Editing a minibinder against a sponge phospholipid scramblase

Our target is a phospholipid scramblase from Amphimedon queenslandica, possibly a single domain of it: MGCCCCSQAPILDDPTITAHLKVGRFIAVRGYTTYKNDAPGLLYTDGENLYYEATCGEKRACSLCCRFRQPLSSIKEITVEQGSQVVTVGNGVLVGPFLKVTFDNGVMLVSAADMGSFPQTLDSMTTKTMQPPGFN

We start from this minibinder: QDLKSFIYEDRKKRKYKNVQEVKDEDGNTIIAAEKVKGGKTVVEVFIFDKNGRLKNFVRKSPNEPKFIPVDEPSYEHFDD

Nothing here is measured: all structures and outcomes are computed predictions.

1. We begin with E64->L, in a binder loop where the glutamate only grazes the target's G96 and P97. One would expect this mutant to bind about as tightly as its parent, the starting design, which we keep. Leucine grazes the same residues, so the position probably lies too near the edge for its chemistry to matter much.

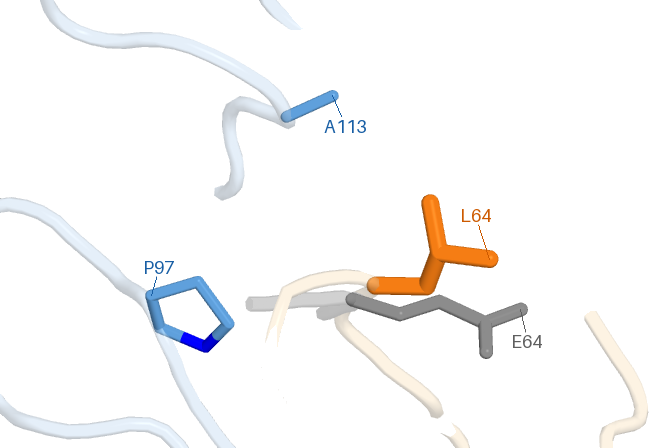
E64->L near target P97 and A113, with the old side chain in gray, the new one in orange and target residues in blue. Each close-up shows one of several predicted models, with close polar atoms joined by dashes; the text counts only contacts that most of the models share.

2. Next is Q20->A, in the binder's first strand, where the glutamine rests against target Q85. Predicted binding verdict: much worsened, and the parent stays. The mutant has no reliable docked arrangement, so we cannot read its contacts. Alanine may simply offer too little to this polar stretch of the target.

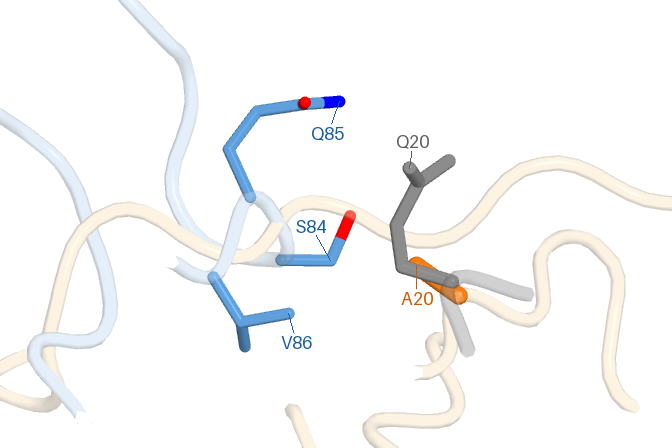
Q20->A, laid onto the parent's pose, with target S84, Q85 and V86.

3. In the second strand we have I30->V, where the isoleucine packs against target V93. For this mutant, we'd expect binding on par with the parent's, and the edit is not kept. Valine touches both V86 and V93 of the target, while binder I68 loses its packing against V93. The gain and the loss plausibly cancel.

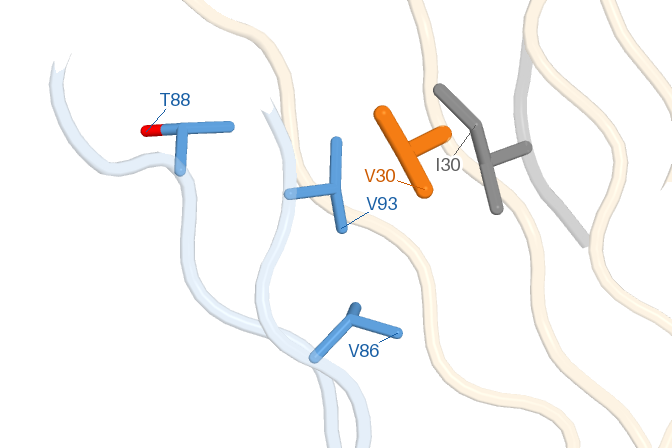
I30->V with target V86, T88 and V93.

4. Now take V43->N, in the third strand, where the valine lies against the target's loop residues G83 and S84. One would expect the mutant to bind far more weakly than the parent, so we leave it behind. Its placement on the target is uncertain. Asparagine favors strands less than valine does, and it may put a polar group where there is no hydrogen-bond partner.

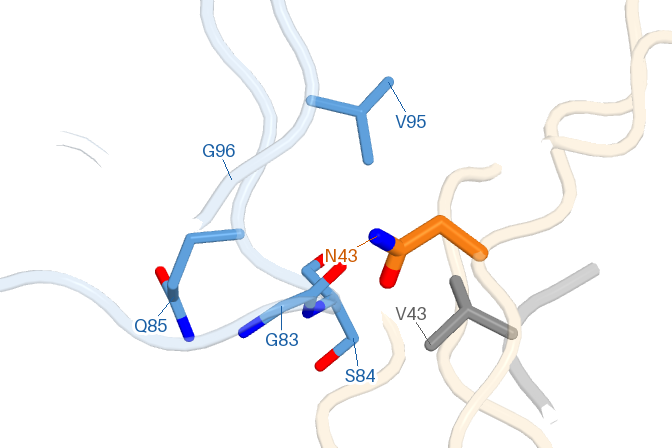
V43->N, laid onto the parent's pose, with target G83, S84, Q85, V95 and G96.

5. We return to the glutamine that rests against target Q85, with Q20->N. Predicted binding verdict: improved, and this mutant becomes the parent. Asparagine keeps the Q85 contact, packs against target S84, and hydrogen-bonds to that serine's backbone and side chain. Being one carbon shorter seems to put the amide at the right distance, and alanine has no amide to offer.

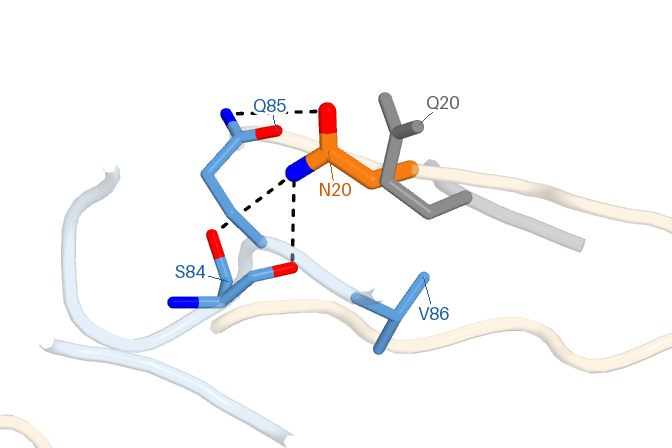
Q20->N with target S84, Q85 and V86.

6. Here I47->L, E64->M, F67->L and P69->F come together. Binder F67, in the fifth strand, covers target R25, I27, G92, V93 and L94. The others make only glancing contact with the target: I47 with V93, E64 with G96 and P97, and P69 with N91 and G92. We'd expect binding far weaker than the parent's, and none of these edits is kept. No trustworthy complex emerges. Losing the broad aromatic ring is a plausible cause, though we cannot separate it from the other edits.

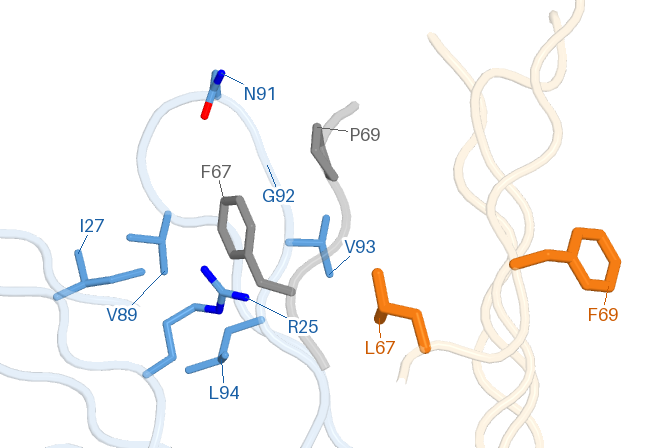
F67->L and P69->F, laid onto the parent's pose, with target R25, I27, V89 and N91 through L94.

7. Consider K66->A, in the fifth strand, where the lysine's backbone hydrogen-bonds to the backbone of target V95. One would expect this mutant to bind more tightly than the parent, and we carry it forward. Alanine makes the same backbone bond, so the contacts don't explain the gain. Perhaps the long, charged side chain carries a cost and contributes little in return.

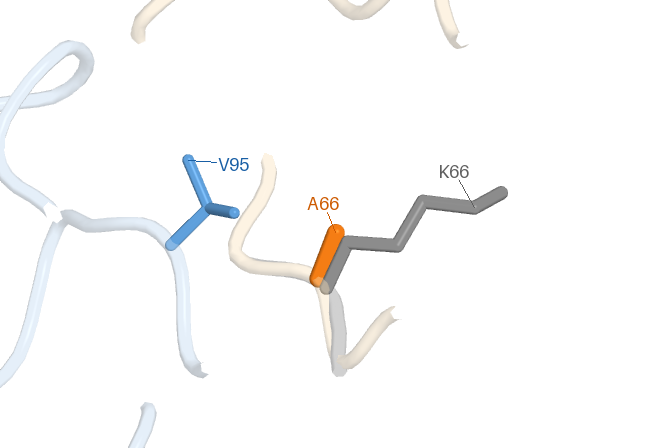
K66->A with target V95.

8. This mutant combines V22->A, V43->I, V45->K and A66->V, all in binder strands. V22 packs against target V86, V43 against G83 and S84, and V45 against V95, while A66 pairs with the V95 backbone. Predicted binding verdict: much worsened, so the parent stands. The docking is too uncertain to interpret. A charged lysine facing the hydrophobic V95 looks costly, as does trimming V22, but no edit is tested alone.

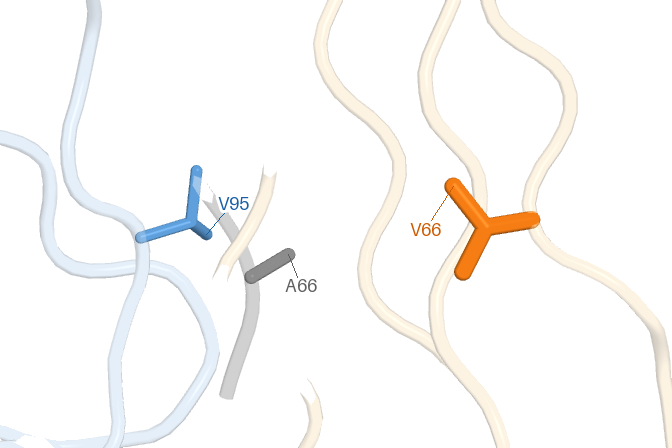
A66->V, laid onto the parent's pose, with target V95.

9. Back in the second strand, I30->L replaces the isoleucine that meets target V93. For this mutant, we'd expect weaker binding than the parent's, and isoleucine stays. Leucine still meets V93, and binder V22 gains contact with target T88, but binder I68 loses contact with target V95. Isoleucine and valine both branch at the beta carbon, which may suit this strand and its neighbors better than leucine's shape.

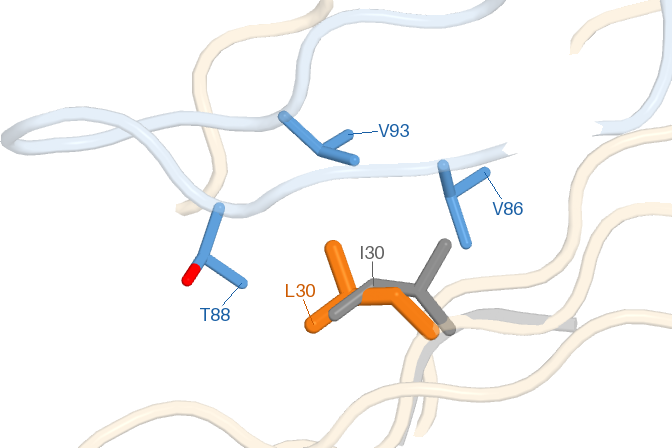
I30->L with target V86, T88 and V93.

10. Now we have Y16->A, K60->H, N63->S and F78->P. Binder K60, in the fourth strand, hydrogen-bonds to the backbones of target G83 and G96 and packs against V95. Among the loop positions, N63 brushes target P97, while Y16 and F78 make no lasting target contact. One would expect far weaker binding than the parent's, and we keep none of this. Histidine retains the V95 and G96 contacts but loses the bond to G83, and S63 brushes target P97 and A113. Elsewhere, binder D24 and E34 gain contacts, while A32, V43 and F67 lose some. Histidine may lack the reach to bridge the glycines, though the other edits could also disturb the binder.

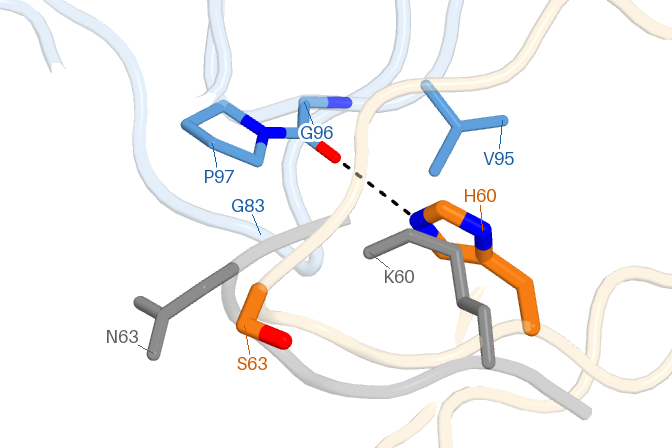
K60->H and N63->S with target G83, V95, G96 and P97.

11. Next come N63->S, E64->V, P65->D and F67->Y. In the binder's loop, N63 skims target P97, E64 skims G96 and P97, and P65 packs against P97 and S111. F67 lies across target R25, G92, V93 and L94. Predicted binding verdict: improved, and the whole set passes into the new parent. D65 keeps the proline's packing and adds a salt bridge to target R25 and a hydrogen bond to S111. Y67 extends the ring's contacts to target I27 and V89, and hydrogen-bonds to K36 and the backbones of V89 and G92. S63 and V64 remain marginal, and binder I68 loses its packing against target V95. The new polar contacts likely drive the gain, but the credit belongs to the set.

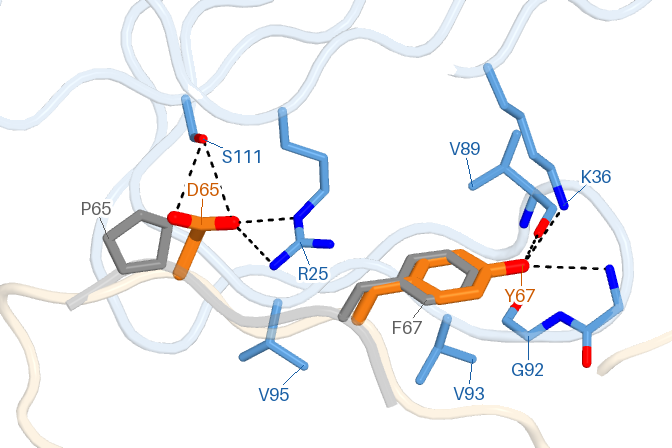
F67->Y and P65->D with target residues including R25, K36, V89, G92 and S111.

12. We turn to V22->S, P62->M, Y67->V and V70->N. Binder V22 packs against target V86 and T88, P62 just reaches G83 and P97, and Y67 makes the network we have just seen. V70 pairs with the backbone of target N91 and touches G92. We'd expect this mutant to bind far more weakly than the parent, and it is dropped. It finds no convincing position on the target. Valine has neither tyrosine's ring nor its hydroxyl, a likely loss, though making V22 and V70 polar could also contribute.

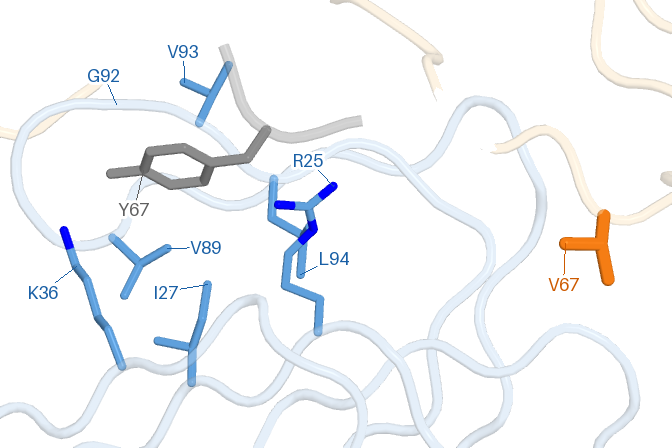
Y67->V, laid onto the parent's pose, with target residues including R25, I27, K36, V89 and G92.

13. With D65->S we change only the aspartate, which forms a salt bridge with target R25, hydrogen-bonds to S111 and packs against P97 and S111. One would expect weaker binding than the parent's, so aspartate stays. Serine keeps the hydrogen bond but loses the salt bridge and the packing. That suggests this position benefits from charge and some bulk, beyond polarity alone.

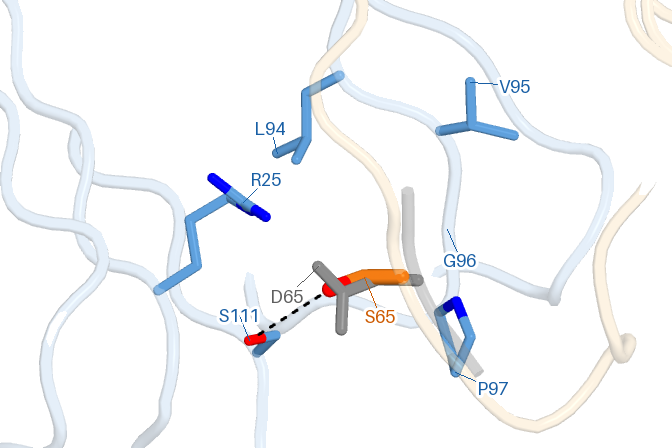
D65->S with target R25, L94 through P97, and S111.

14. Along the fifth strand, P69->N replaces a proline that only brushes target N91 and G92. Predicted binding verdict: steady, and the parent is unchanged. Asparagine makes the same faint contacts, so this side chain seems to contribute little to the interface.

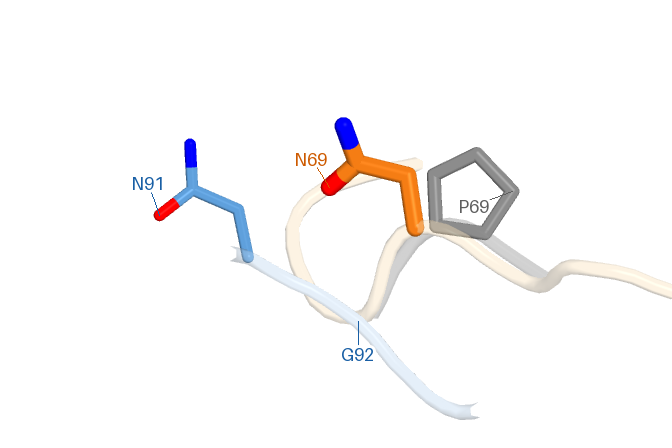
P69->N with target N91 and G92.

15. Here the edits are A33->V, P62->A, Y67->F and V70->T. Binder A33 grazes target S84, and P62 grazes G83 and P97. Y67 packs widely and bonds to target K36, V89 and G92, while V70 pairs with N91 and touches G92. For this mutant, we'd expect binding far weaker than the parent's, and nothing carries over. Its bound structure is in doubt. Phenylalanine lacks the hydrogen-bonding hydroxyl, but earlier parents dock with F67, so the other edits may well share the blame.

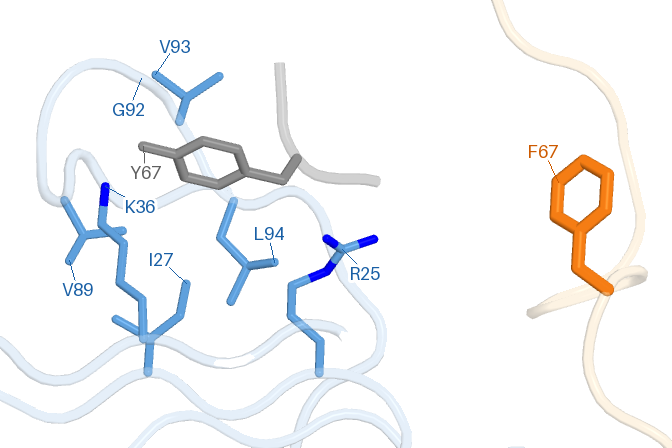
Y67->F, laid onto the parent's pose, with target residues including R25, I27, K36, V89 and G92.

16. Now consider S63->E, at a loop serine that just touches target P97. One would expect the mutant to bind far more weakly than the parent, and serine stays. Glutamate makes no persistent target contact. Binder D65 loses its packing against target P97 and Y67 its packing against I27, while binder E34 gains contact with target S84. The contacts only partly explain so large a drop; perhaps another negative charge near D65 shifts the loop.

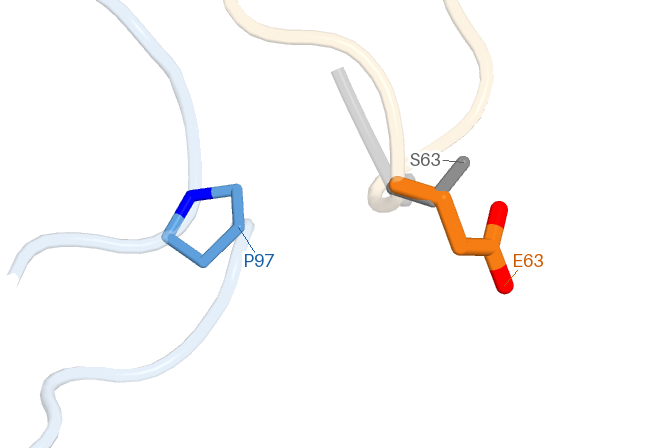
S63->E with target P97.

The best design overall is mutant 11, which carries Q20->N, N63->S, E64->V, P65->D, K66->A and F67->Y. It has a confidently modelled interface and is predicted to bind far better than the starting design.

Here is its sequence: QDLKSFIYEDRKKRKYKNVNEVKDEDGNTIIAAEKVKGGKTVVEVFIFDKNGRLKNFVRKSPSVDAYIPVDEPSYEHFDD

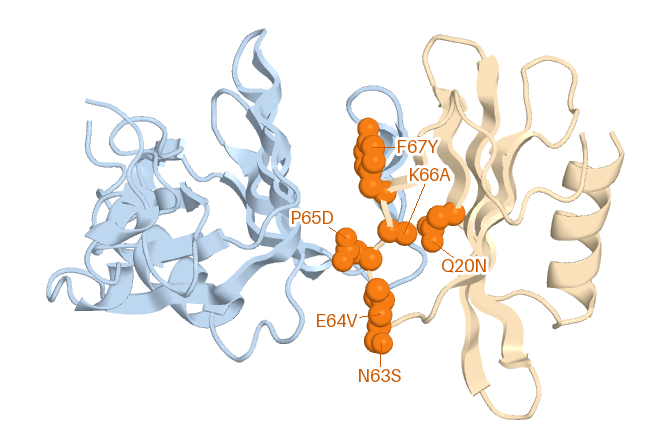
The final complex, with the target in pale blue, the binder in pale orange and side chains that differ from the start as orange spheres.

So what does this target want? The predictions favor a binder that pairs backbone to backbone with it, binder positions 66, 68 and 70 meeting target V95, V93 and N91. Along that stretch they favor a small alanine at 66, a tyrosine at 67 that both packs and hydrogen-bonds, and an aspartate at 65 facing target R25 and S111.

At the target's G83 to Q85 loop, the predictions favor asparagine at binder position 20, and the best design retains the backbone bond from N18 and the long lysine at 60 that reaches target G83 and G96. Compact hydrophobic side chains supply the packing: valines at binder positions 22, 43 and 45, and isoleucine or valine at 30. Binder positions 64 and 69 tolerate the single edits tried there.

The predictions argue against alanine at binder position 20, leucine at 30, asparagine at 43, serine at 65 and glutamate at 63, even though that last position hardly touches the target. Losing the ring at 67, shortening K60 or charging position 45 also looks risky, although we see those changes only alongside other edits.